Interviewer: The target is a Streptomyces protein with an Activator of Hsp90 ATPase homologue 1/2-like C-terminal domain: MWRAWTEPDRLPHWFGPVLKGIPGPDVEYVLEGRGAHGDTIVCRVLSWEPSTRLRVTWRYTGETESELRLDLSPTEDGGTRLLLEHVGFGPEADPVDYAAGWHMYTDNLEAHLAGTPGVADSDARWMELMPVYAAASAD

The starting binder is a nanobody, numbered sequentially along its chain: QVQLVESGGGLVQSGDSLRLSCTASGRTFSDYMMGWYRQAPGKRRELVADISSSGLTYYADSVKGRFTISRDNTKDTVYLQMNSLKPEDTAVYYCNARDPWSFKSYWGKGTQVTVSS

Structure prediction before any mutation:
Amino acid sequence: MWRAWTEPDRLPHWFGPVLKGIPGPDVEYVLEGRGAHGDTIVCRVLSWEPSTRLRVTWRYTGETESELRLDLSPTEDGGTRLLLEHVGFGPEADPVDYAAGWHMYTDNLEAHLAGTPGVADSDARWMELMPVYAAASAD
Amino acid sequence: QVQLVESGGGLVQSGDSLRLSCTASGRTFSDYMMGWYRQAPGKRRELVADISSSGLTYYADSVKGRFTISRDNTKDTVYLQMNSLKPEDTAVYYCNARDPWSFKSYWGKGTQVTVSS
């Protein structure tokens, strides 16, 4: 789990490539953004506790800076539980769009960690998820 | 940046048909999932229909069998054919574009559909 979020060799398998820098204590690094041509995600490490806790800033192109919070804990069977919280969104970001996107990417993460094929065809998976997140965006 | 422009709304009578269009500009249209949403006064915005980049479709139960979503990637346009319109279909209809792996979506300004009894 920890290495999947922090190693440039692992991130491309479930999320996307690191364009600049290497994740580490007090480090700024840049991820490739999806969707828009040339979009990036600038991340600055706020807290670095290997295998336990990661706190990073999150600045997608055109958005106010937000904060991604990861908490890792062991499970009874020797696996790892992830708690993911993304907070501090500005007006350009929709929390529901982020929740839906993180659902898609954490499905890929789970497959990557299990050594199984990821969600290669996102269309079918997205068609399952859209009604759930469309209802949530009605707030 | 994607800009979406809806057209085809108007005032019609119960049982009539309308066809909405939404034209995209800026980014590659063929990569996006396109959708139609609607919002009636005092109600929450609801999903009406979606169409994936590969042509998979979804319909809300309230419109199944009456509405048809389609896309023409050569014109960067998504359509909503609305048949057998009812007064409860009265709403502002919004076009939406999203890449499934994007944390972003894009919305049009909406087009009014009013169905009188």

Where does it sit?

Designer: On a largely helical surface. Its CDR3 reaches an aromatic patch around the target's Tyr98, Trp102 and Tyr105, while CDR2 meets the target's Asp123 and Met127. All structures and binding effects here are computed, not measured.

Interviewer: Each round alters the parent, the best binder so far. Does Trp101Thr gain or lose affinity?

Designer: It is predicted to lose a great deal. In CDR3, Trp101 lies against the target's Arg34, Met104, Tyr105 and Asn108 and hydrogen-bonds to Ser122. Threonine gives no reliable pose, perhaps because nothing replaces the ring's bulk.

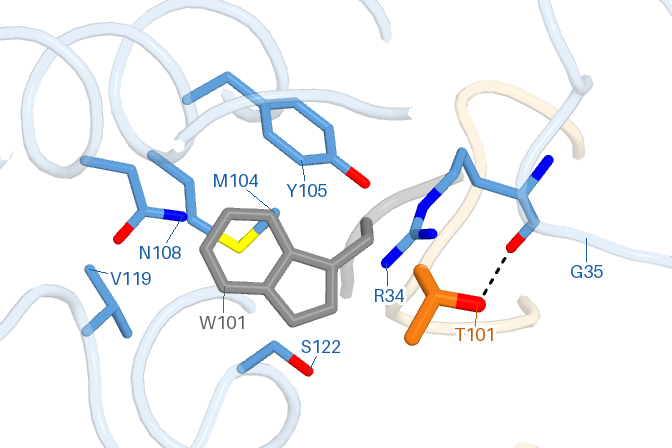
Trp101Thr near the target's Arg34, Met104 and Tyr105, with the old side chain gray, the new one orange and target residues blue. These views use one predicted model apiece and draw its polar contacts as dashes; the text counts only contacts that most of the models share.

Interviewer: Does Leu56Met make a weaker binder?

Designer: Yes, weaker in the model. This CDR2 leucine rests on the target's Asp123, Ala124 and Met127, whereas methionine finds no lasting contact, and the binder's Ser54 loses a hydrogen bond to Asp123. A branched side chain may fit better.

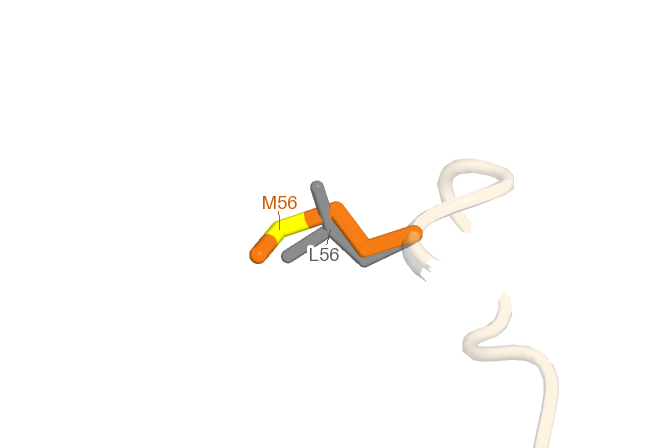
Leu56Met, with the old binder laid onto the new pose and no target residue close enough to draw.

Interviewer: Would Pro100Trp/Trp101Glu tighten or loosen the grip?

Designer: Tighten it, by prediction, so this becomes the parent. Proline touches only the target's Trp126; tryptophan adds Met104 and Tyr105. Glu101 keeps the Arg34 contact and the backbone hydrogen bond to Tyr105, and the binder's Lys104 gains a salt bridge to Glu63. The new ring seems to take over part of the old one's job, though neither substitution is tested alone.

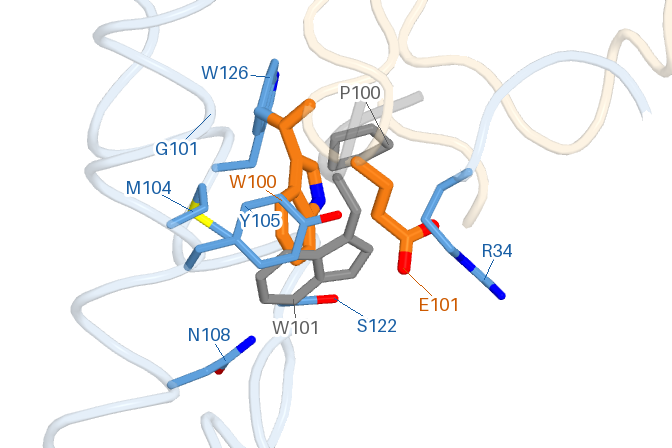
Pro100Trp/Trp101Glu with the target's Arg34, Met104, Tyr105 and Trp126.

Interviewer: Is affinity gained or lost with Ser52Gly/Phe103Gly?

Designer: The predicted loss is large. Ser52 in CDR2 touches the target's Asp123 and Met127, while Phe103 in CDR3 nestles among Phe15, Trp58, Tyr60, Tyr98, Trp102 and Tyr105. No convincing pose remains. Emptying that aromatic pocket is a plausible cause, but both side chains go together.

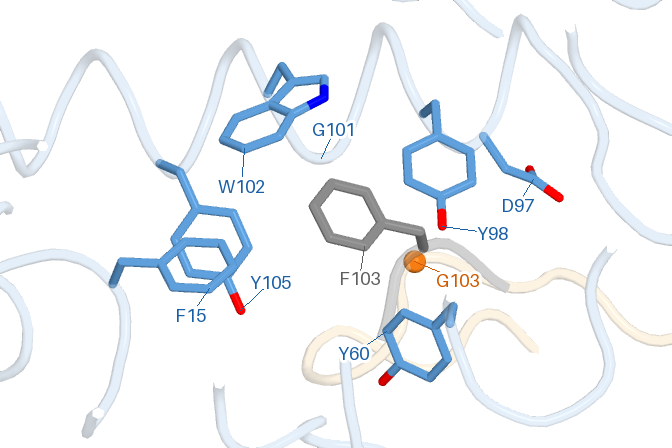
Phe103Gly laid onto the parent's pose, near the target's Phe15, Tyr98, Trp102 and Tyr105.

Interviewer: Is the binder weaker with Ser102Asp?

Designer: It is expected to be weaker. This CDR3 serine grazes the target's Arg34, Gly35 and Tyr60. Aspartate settles against Gly35 without forming a salt bridge to Arg34. The contacts don't explain the loss.

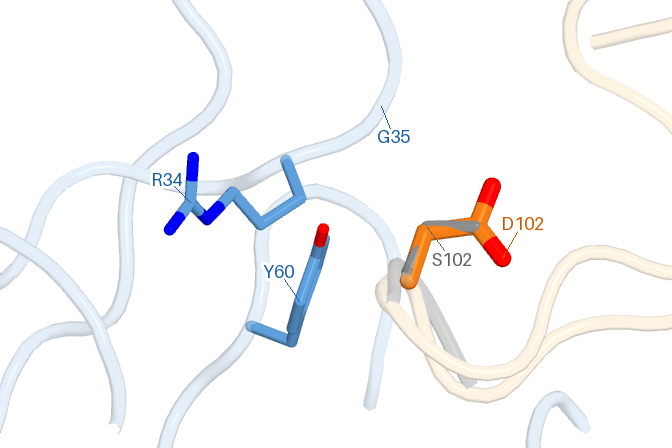
Ser102Asp beside the target's Arg34, Gly35 and Tyr60.

Interviewer: What does Ser53Arg/Arg98His/Asp99Glu do to the grip?

Designer: The model tightens it, and all three carry forward. In CDR2, Arg53 makes a salt bridge to the target's Asp123, where serine offered a hydrogen bond. In CDR3, His98 gives up arginine's salt bridge to Asp97 but still touches it and Trp126. Position 99 only skims Arg34 either way. The new charge pair may help, though the credit can't be divided.

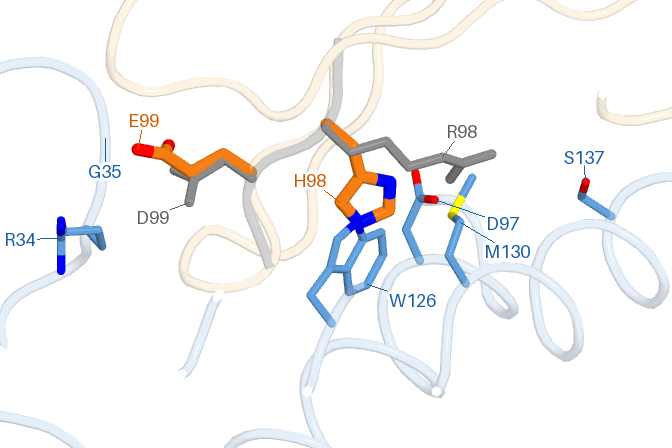
Arg98His/Asp99Glu near the target's Arg34, Asp97 and Trp126.

Interviewer: Does Tyr58Phe/Glu101Lys/Ser105Trp raise or lower affinity?

Designer: It lowers predicted affinity sharply, leaving no trustworthy pose. In the parent, CDR2's Tyr58 lies on the target's Pro131, Glu101 on Arg34, and CDR3's Ser105 hydrogen-bonds to Asp97. Lysine could repel Arg34, and tryptophan could crowd Asp97, but neither is isolated.

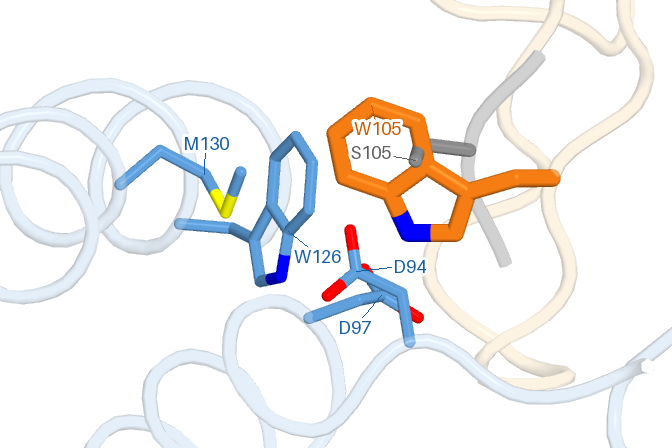
Ser105Trp near the target's Asp94, Asp97 and Trp126.

Interviewer: Does Gly55Asp weaken binding?

Designer: It is predicted to be about equivalent, so the parent stays. Neither residue makes lasting contact from this CDR2 position, which presumably leaves the charge little to affect.

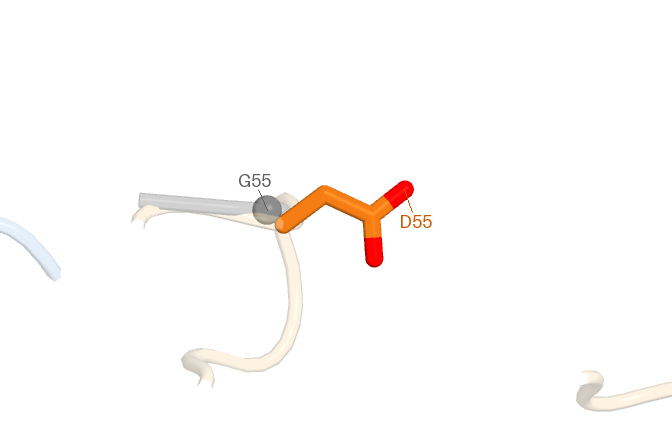
Gly55Asp, with no target residue near enough to draw.

Interviewer: Tighter or looser with Arg53Tyr/Phe103Asn?

Designer: Much looser, the model suggests, with no dependable pose. Tyrosine cannot keep the salt bridge to the target's Asp123, and small, polar asparagine seems a poor filling for the aromatic pocket. Either could be responsible.

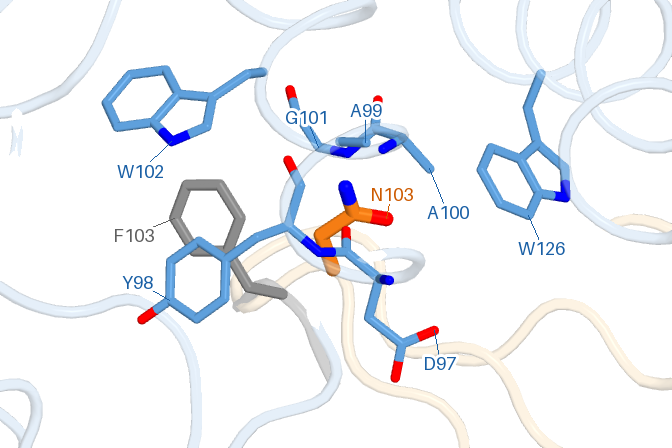
Phe103Asn laid onto the parent's pose, near the target's Tyr98, Gly101 and Trp102.

Interviewer: Does Glu99Gln/Ser102Tyr gain or lose affinity?

Designer: It loses predicted affinity. Both original residues barely reach the target, whereas Gln99 meets its Trp126 and Tyr102 lies against its Arg34 and Gly35. Added contact is no guarantee of improvement, and the cause here is unclear.

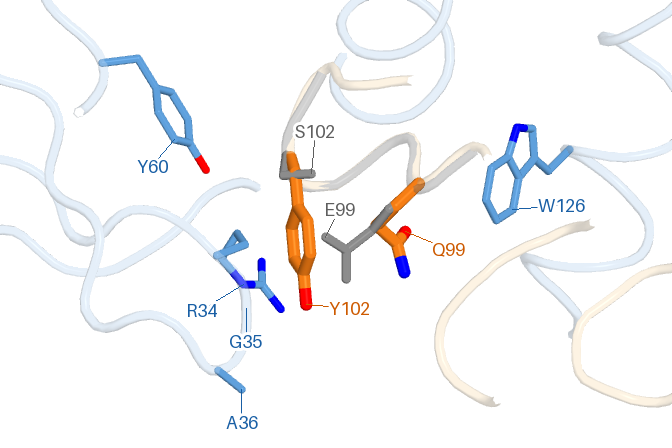
Glu99Gln/Ser102Tyr with the target's Arg34, Gly35 and Trp126.

Interviewer: Would Arg27Phe/Ser52Gly/Glu101Phe make a weaker binder?

Designer: Far weaker, as computed. Position 27 in CDR1 loses its faint touch on the target's Gly35 and Ala36, and Gly52 only brushes Asp123 and Met127. Phe101 trades Arg34 for packing on Tyr105 and Asp121, while the binder's Trp100 loses Tyr105 and its Lys104 loses the salt bridge. The two rings may compete, though the other substitutions could contribute.

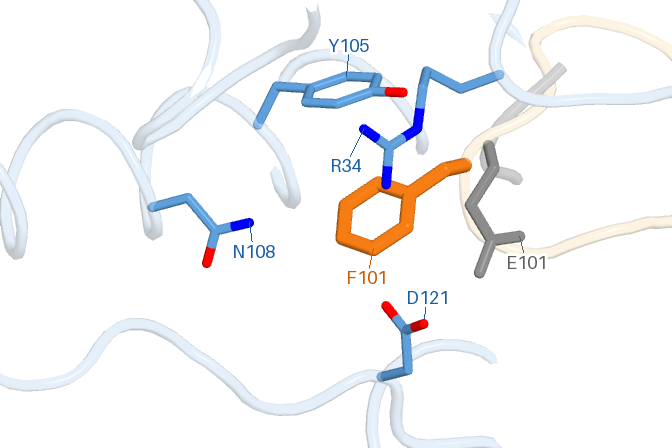
Glu101Phe among the target's Arg34, Tyr105, Asn108 and Asp121.

Interviewer: Would Met33Tyr tighten or loosen the grip?

Designer: The prediction is tighter, making this the parent. In CDR1, methionine touches just the target's Trp126. Tyrosine spans Asp123, Trp126 and Met127 and hydrogen-bonds to Asp123, as the binder's Ser52 now does too, although Arg53 loses its backbone bond there. A ring with a polar tip seems well matched to this greasy patch with an acidic edge.

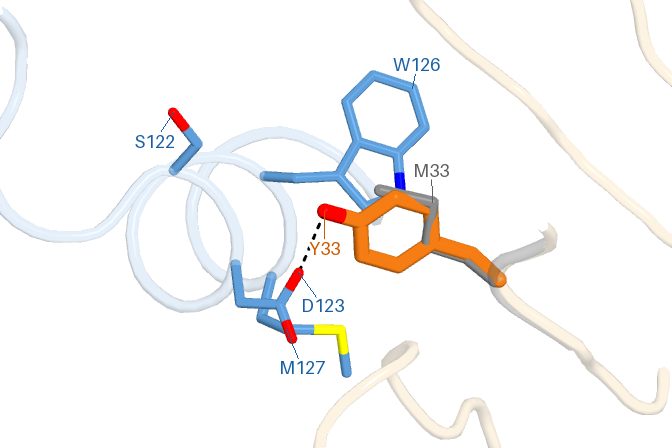
Met33Tyr against the target's Asp123, Trp126 and Met127.

Interviewer: Which way does affinity move with Phe103Met?

Designer: Down, in the model. Methionine keeps the target's Tyr98, Gly101, Trp102 and Tyr105 but misses Phe15, Trp58 and Tyr60. Hydrophobicity alone apparently cannot replace the ring's shape.

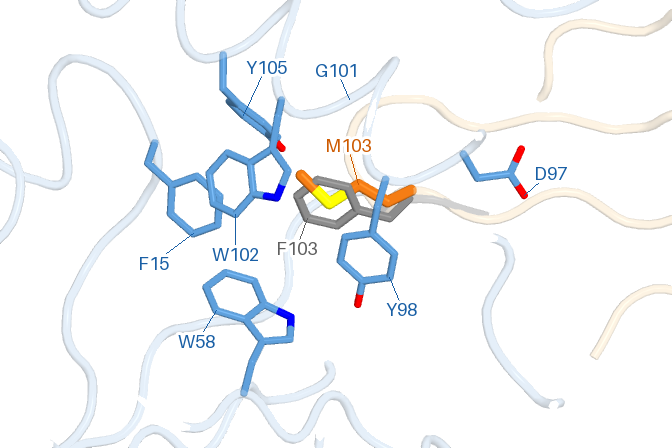
Phe103Met with the target's Phe15, Trp58, Tyr98 and Trp102.

Interviewer: Is Arg53Tyr/His98Ala a weaker binder?

Designer: Yes, much weaker by prediction. Tyr53 touches the target's Asp123 without arginine's salt bridge, and Ala98 loses histidine's contact with Trp126. Both losses could matter.

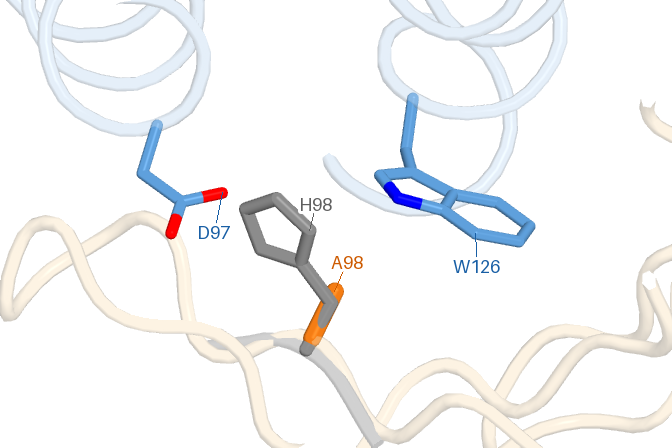
His98Ala near the target's Asp97 and Trp126.

Interviewer: How does the grip fare with Trp100Phe?

Designer: It is expected to loosen greatly. Phenylalanine retains the target's Met104 and Trp126 but not Tyr105. As this substitution comes alone, it suggests that tryptophan's larger ring system is needed to span them.

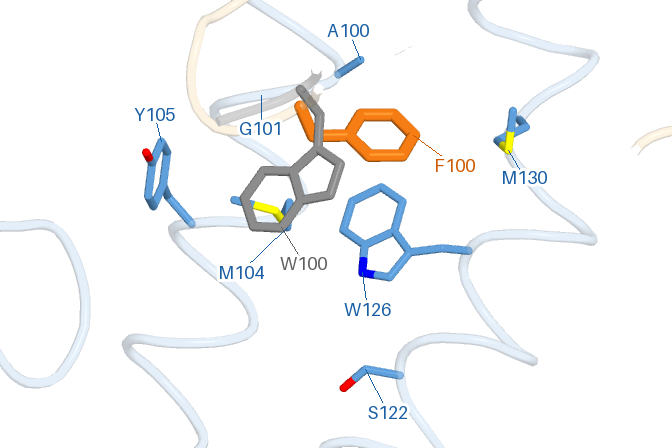
Trp100Phe among the target's Met104, Tyr105 and Trp126.

Interviewer: Does Arg27Tyr/Tyr33Ile/Phe103Gln gain or lose affinity?

Designer: It loses heavily in the prediction. Tyr27 drops the contact with the target's Ala36, and Ile33 gives up both Met127 and the hydrogen bond to Asp123. Gln103 bonds to the backbone of Tyr98 but misses much of the pocket. The binder's framework also slips off Met130 and Ala134, so no single cause stands out.

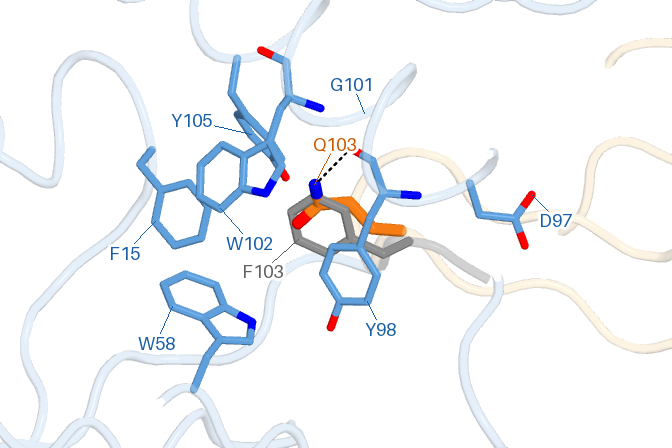
Phe103Gln with the target's Phe15, Tyr98, Trp102 and Tyr105.

Interviewer: Does Ser105Arg make the binder weaker?

Designer: Not weaker, just about equivalent as modelled, and the parent stays. Serine's hydrogen bonds to the target's Asp97 give way to a salt bridge with the same residue, apparently an even trade.

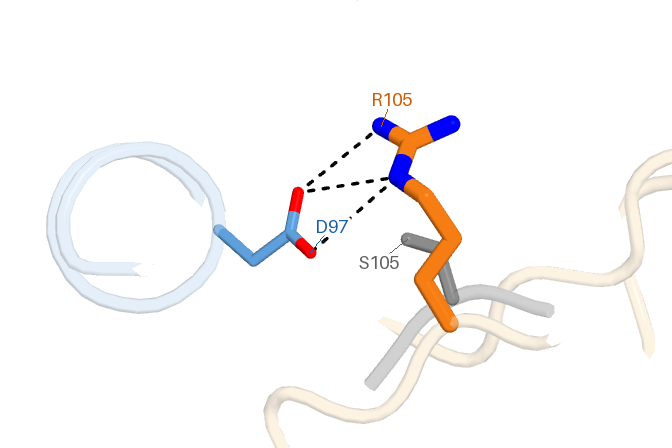
Ser105Arg beside the target's Asp97.

Interviewer: Which design comes out best overall?

Designer: The one carrying Met33Tyr/Ser53Arg/Arg98His/Asp99Glu/Pro100Trp/Trp101Glu. It is predicted to bind far better than the start, with a confidently modelled interface: QVQLVESGGGLVQSGDSLRLSCTASGRTFSDYYMGWYRQAPGKRRELVADISRSGLTYYADSVKGRFTISRDNTKDTVYLQMNSLKPEDTAVYYCNAHEWESFKSYWGKGTQVTVSS

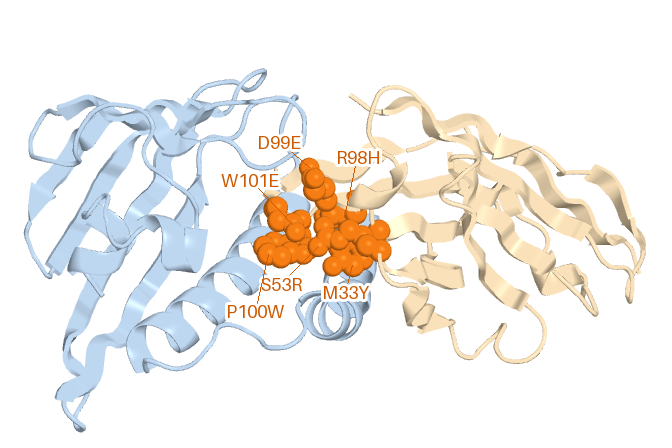
The final complex, with the target pale blue, the binder pale orange and side chains that differ from the start as orange spheres.

Interviewer: What does this target want from a binder?

Designer: The predictions favor aromatic side chains at three binder positions: Phe103 filling the aromatic pocket, Trp100 bridging the target's Met104, Tyr105 and Trp126, and Tyr33 covering Trp126 and Met127 while bonding to Asp123.

Around them, they favor polar partners for the target's acids: the binder's Ser52, Arg53 and Ser54 at Asp123, Lys104 at Glu63, and serine or arginine at 105 for Asp97. The binder's Leu56 and Ser102 are best left alone, while its position 55 tolerates aspartate. His98 and Glu101 belong to favorable combinations, but their separate worth is unknown.

They disfavor a smaller ring at binder position 100, a non-aromatic residue at 103, and shrinking 101 without a large neighbor to cover the same surface.